Mutating a nanobody against a DUF370 protein

The target is a DUF370 domain-containing protein from Bacillota, possibly a single domain of it: MYLHLGKNVVVAYSEIVAVCDLDNSSHSHITRAYLTTAEKSGQVVNVCDDLPKSFVVCQKKDGSRTLYLSQLASSTLLKRANTLSFE

The starting binder is a 120-residue nanobody: QLQLQESGPGLVKPSETLSLTCTVSGGEPLFLLYRWGWIRQPPGKGLEWIGHIYRKGITKYNPSLENRVTISVDTSKNQFSLKLSSVTAADTAVYYCARYGRSGYDVDHRGQGTLVTVSS

Numbering runs sequentially along each chain and follows no antibody scheme. The site combines a helical face with an acidic loop. In the binder's CDR1, E28, L30, L32 and L33 lie against target L22, R32, L35, T36, E39 and V44, while R35 pairs with target D50. In CDR2, Y54, R55 and I58 meet the target loop from N46 to P52, and in CDR3, R102 reaches target D23 and P52.

Every structure and effect on binding here comes from computation, not experiment. Each mutant is made from, and compared with, the best design so far, called the template.

Following L30I+R102L, the binder is predicted to bind far less tightly. In the template, L30 rests on target R32, while R102 forms a salt bridge with target D23 and a hydrogen bond to the target's P52 backbone. A leucine side chain can make neither bond, a plausible cause, but the mutant cannot be placed reliably on the target.

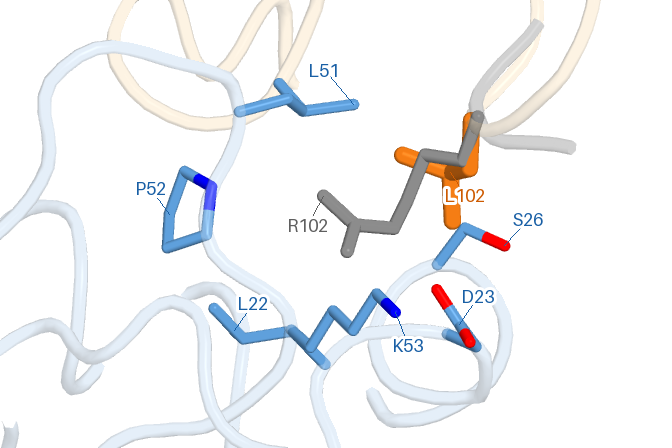
R102L overlaid on the template's pose, with the old side chain gray, the new one orange, and target residues including D23 and P52 blue. These views use one predicted model apiece and draw its polar contacts as dashes; only those that persist from model to model count as bonds in the text.

The P29S+K56G mutant's affinity is estimated to be close to the template's. Neither original residue holds a steady contact, and the replacements only graze the target, S29 at E39 and G56 at N46 and C48. Binder Y54 and I58 gain contacts with target D49, while L33 leaves target L35. The template stays.

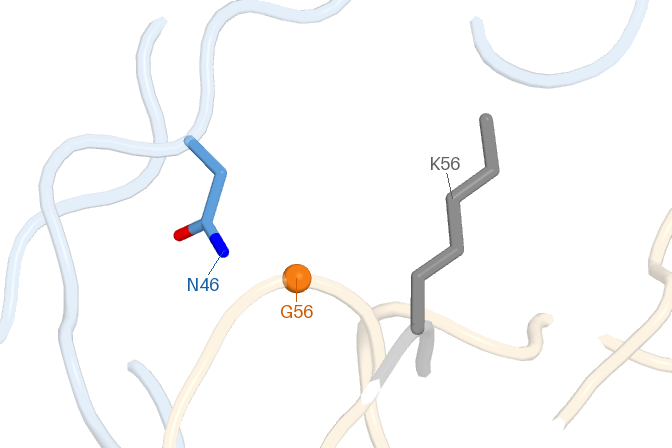
K56G beside target N46.

In the model, F31A+L32K is a large loss for binding. Binder F31 only brushes target E39, but L32 nestles against target L35, E39 and V44. Placing a charged lysine on this partly hydrophobic patch may be costly, although no dependable structure of the mutant complex confirms it.

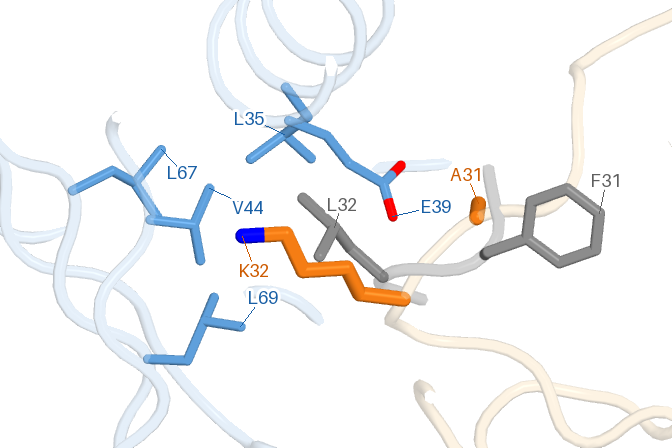
F31A+L32K overlaid on the template's pose, near target L35, E39, V44 and L69.

The binding prediction for R55F+R102Y is essentially no change. Binder position 55 trades target N46 for E39 and V44, and framework T75 and N78 gain hydrogen bonds to target K40. Y102 gives up arginine's salt bridge and backbone bond but hydrogen-bonds to target D23. Gains and losses may cancel, and neither mutation is kept.

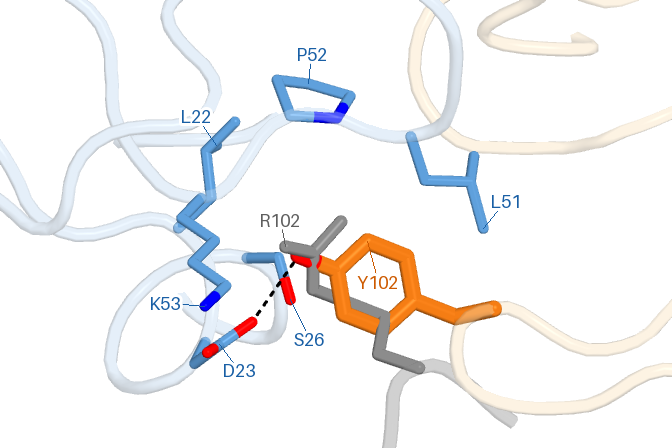
R102Y among target L22, D23, L51 and P52.

With Y54W+R102V, the binder is expected to bind much less tightly. The template's Y54 lies across target D50, L51 and P52. Tryptophan adds bulk there, and valine removes the polar bonds of R102. Either could matter, but the mutant's placement is too uncertain to show new contacts.

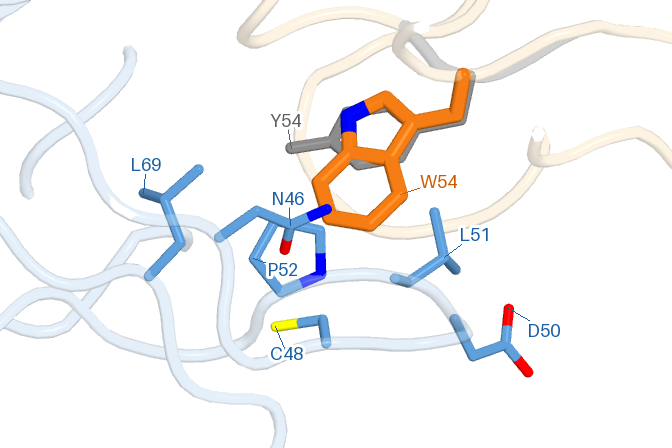
Y54W with target N46, D50, L51 and P52.

The R55Y+I58S mutant's affinity is estimated to be higher than the template's. Where R55 touched only target N46, the broad tyrosine ring also covers target E39 and V44. The small, polar S58 replaces packing on target D49 with a hydrogen bond to its backbone, and binder T75 and N78 bond to target K40. Those framework bonds also appeared in the neutral R55F+R102Y mutant, so they do not guarantee a gain. R55Y+I58S becomes the template.

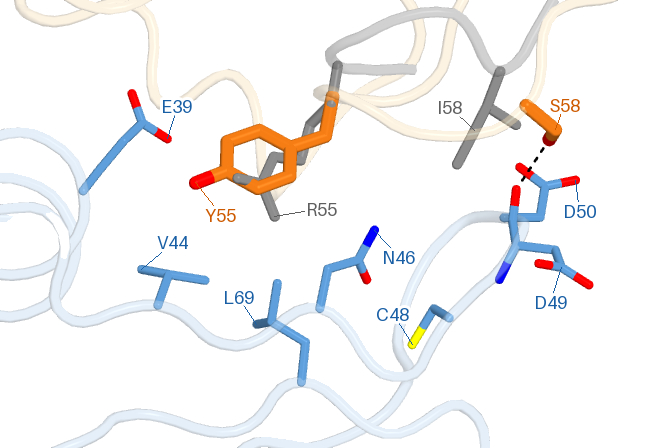
R55Y+I58S beside target E39, V44, N46 and D49.

By the calculation, L32Y+R102E is a loss for binding. In the new template, L32 touches target L35, E39, V44 and L69, and its backbone bonds to E39. Tyrosine loses that bond and the L35 contact. E102 reaches target N24 and S25 but sets a negative charge beside target D23, probably turning attraction into repulsion.

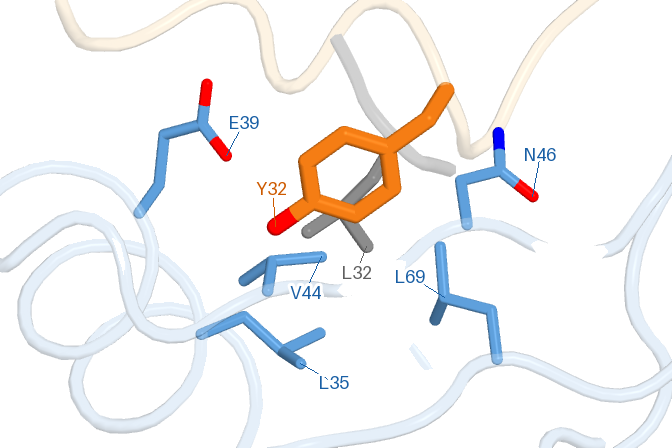
L32Y among target L35, E39, V44 and L69.

For L32W+Y54K, the predicted result is weaker binding. W32 retains target L35 and L69 and a hydrogen bond to E39, but exchanges V44 for P52. K54 gains a salt bridge with target D50 while losing P52, and binder F31 comes away from target E39. A new charge pair apparently does not make up for the altered packing.

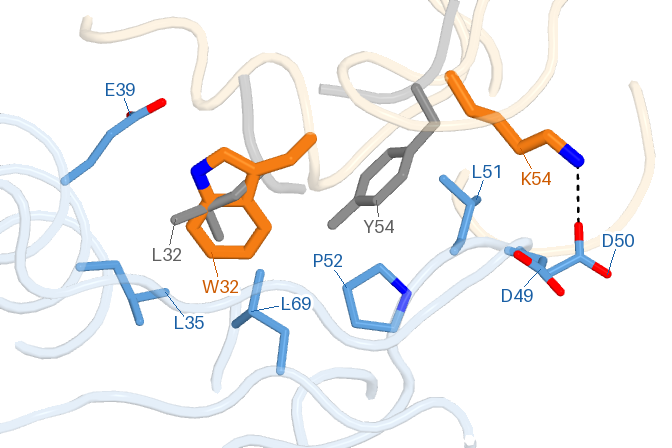
L32W+Y54K with target L35, E39, D50 and P52.

Following Y54R+R102I, the binder is predicted to hold the target less tightly. R54 hydrogen-bonds to target N46 and the backbone of C48 and D50, but of tyrosine's packing partners it keeps only P52. I102 merely skims the surface and cannot pair with target D23. Either loss could outweigh the added bonds.

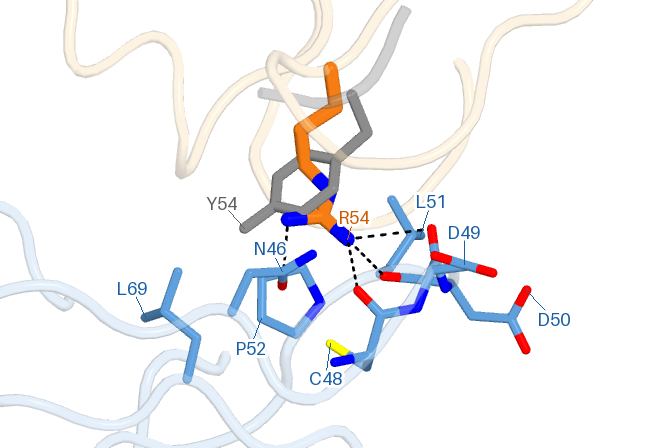
Y54R near target N46, C48, D50 and P52.

The E28W+Y54R mutant's estimated affinity is lower than the template's. W28 spreads over target R32, A33 and T36 but forfeits the glutamate's salt bridge to target K40. R54 again bonds to the target loop, while binder R35 loses its salt bridge to target D50. Since R102 is intact this time, suspicion of Y54R grows, though E28W may contribute.

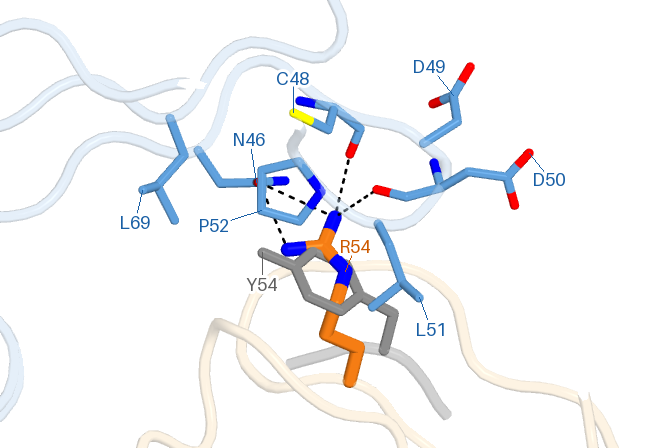
Y54R with target N46, C48, D50, L51 and P52.

As modelled, F31Y+Y54W is a setback for binding. The template's F31 lies against target E39 and bonds to it through the backbone, whereas Y31 makes no lasting contact. W54 extends tyrosine's footprint to target C48 and D49, yet binder L32 loses its bond to target E39. Wider coverage of the loop seems not to compensate for a loosened CDR1.

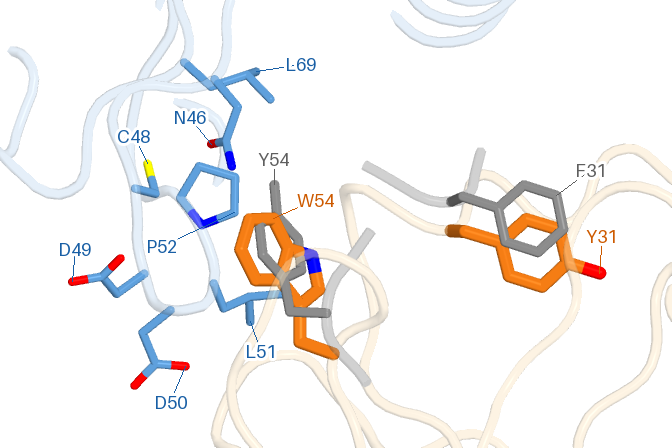
F31Y+Y54W with target N46, C48 through P52, and L69.

The computed verdict on E28A+L30W is a loss of affinity. Alanine drops E28's contacts with target T36 and K40. W30 keeps target R32 and T36, adding a hydrogen bond to the latter, but loses leucine's contact with L35. Binder F31 and L32 both lose their backbone bonds to target E39, suggesting that CDR1 sits less well on the helix.

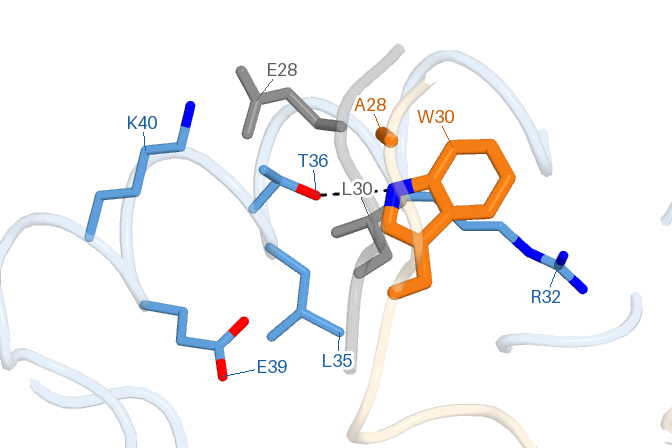
E28A+L30W beside target R32, L35, T36 and K40.

With L30Y+Y54H, binding is expected to be far weaker. Y30 keeps only target R32, losing L35 and T36, and the smaller ring of H54 keeps only target L51, losing D50 and P52. Binder F31 also leaves target E39. Packing thins on helix and loop together, which may explain the size of the drop.

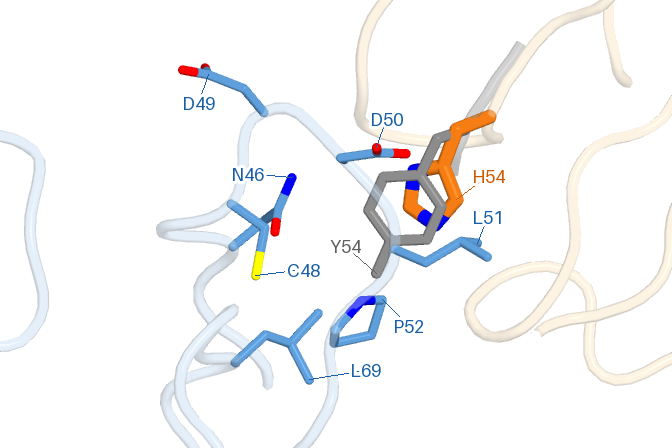
Y54H near target D50, L51 and P52.

The R35K+K60H mutant's affinity is estimated to be about that of the template. K35 reproduces arginine's salt bridge to target D50 and its packing on L51, suggesting that either positive side chain serves. Binder position 60 has no persistent contact before or after. The template is retained.

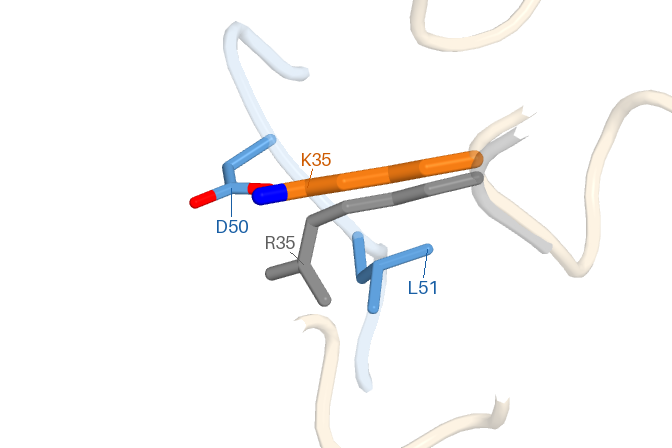
R35K beside target D50 and L51.

In the model, G57Q+G101Y is neutral for binding. Unlike glycine, Q57 reaches the target, bonding to the C48 backbone and resting on D49. G101 only brushed target L51, and Y101 finds no steady partner. Binder F31, L32 and Y55 all lose packing on target E39, perhaps offsetting the gains, and neither mutation is carried forward.

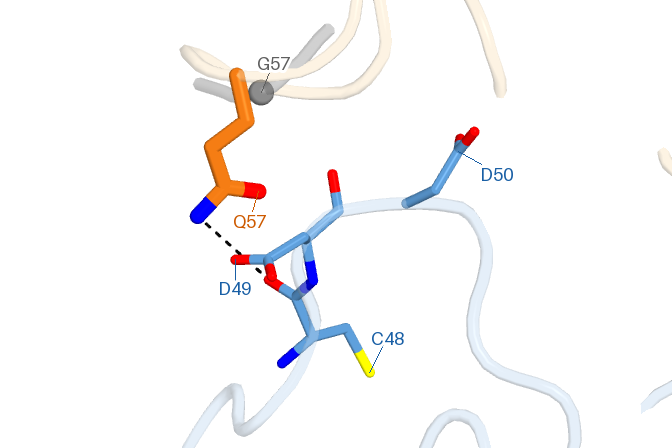
G57Q near target C48, D49 and D50, with the template overlaid on the mutant's pose.

The binding prediction for L33A+Y55R is a gain. L33 touched target L22, S26 and L35, whereas alanine only grazes target L22 and L51. The restored R55 leaves target E39 and V44, lies along N46 and V47, and bonds to the V47 and C48 backbone, a role suited to arginine's hydrogen-bond donors. Binder Y54 gains a bond to target N46, and E28 a salt bridge to target R32. A smaller residue 33 may let the binder settle differently, but neither mutation is tested alone. Both are kept.

This mutant is the best design overall and is predicted to bind far better than the start. With position 55 back to arginine, its net change is L33A+I58S, and its modelled interface is moderately confident.

Its sequence is: QLQLQESGPGLVKPSETLSLTCTVSGGEPLFLAYRWGWIRQPPGKGLEWIGHIYRKGSTKYNPSLENRVTISVDTSKNQFSLKLSSVTAADTAVYYCARYGRSGYDVDHRGQGTLVTVSS

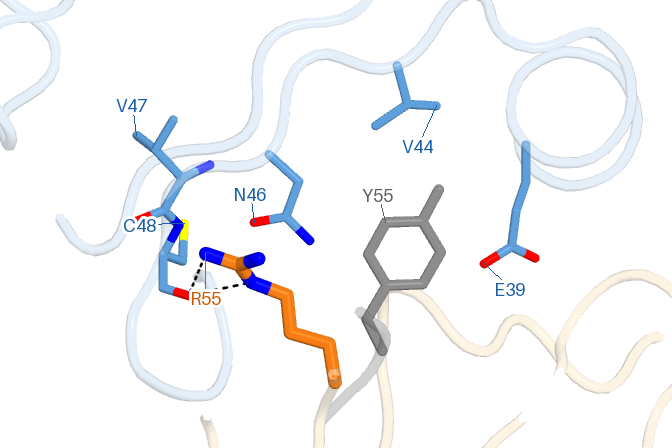
Y55R beside target E39, V44, N46, V47 and C48.



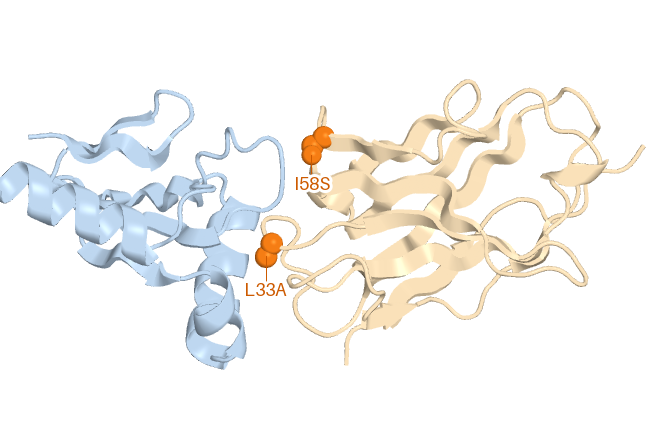
The final complex, with the target pale blue, the binder pale orange, and the L33A and I58S side chains as orange spheres.

The predictions favor a binder that holds both the target's helical face and its acidic loop, although paired mutations make each positional preference an inference. On the helical face, they favor leucines at binder positions 30 and 32 and phenylalanine at 31, with the CDR1 backbone bonded to target E39. On the loop, they favor tyrosine at binder position 54 across target D50 to P52, and arginine or lysine at 35 facing target D50. Binder position 102 appears to need a hydrogen-bond donor for target D23, with arginine also supplying a complementary charge.

Around this core, the favored combination in the binder is a small alanine at 33 with arginine at 55 and serine at 58, both bonding to the target's backbone. The changes to avoid, by these predictions, are aliphatic or acidic residues at 102, large rings at 30 or 32, lysine at 32, and replacement of Y54, even by a side chain that makes more contacts.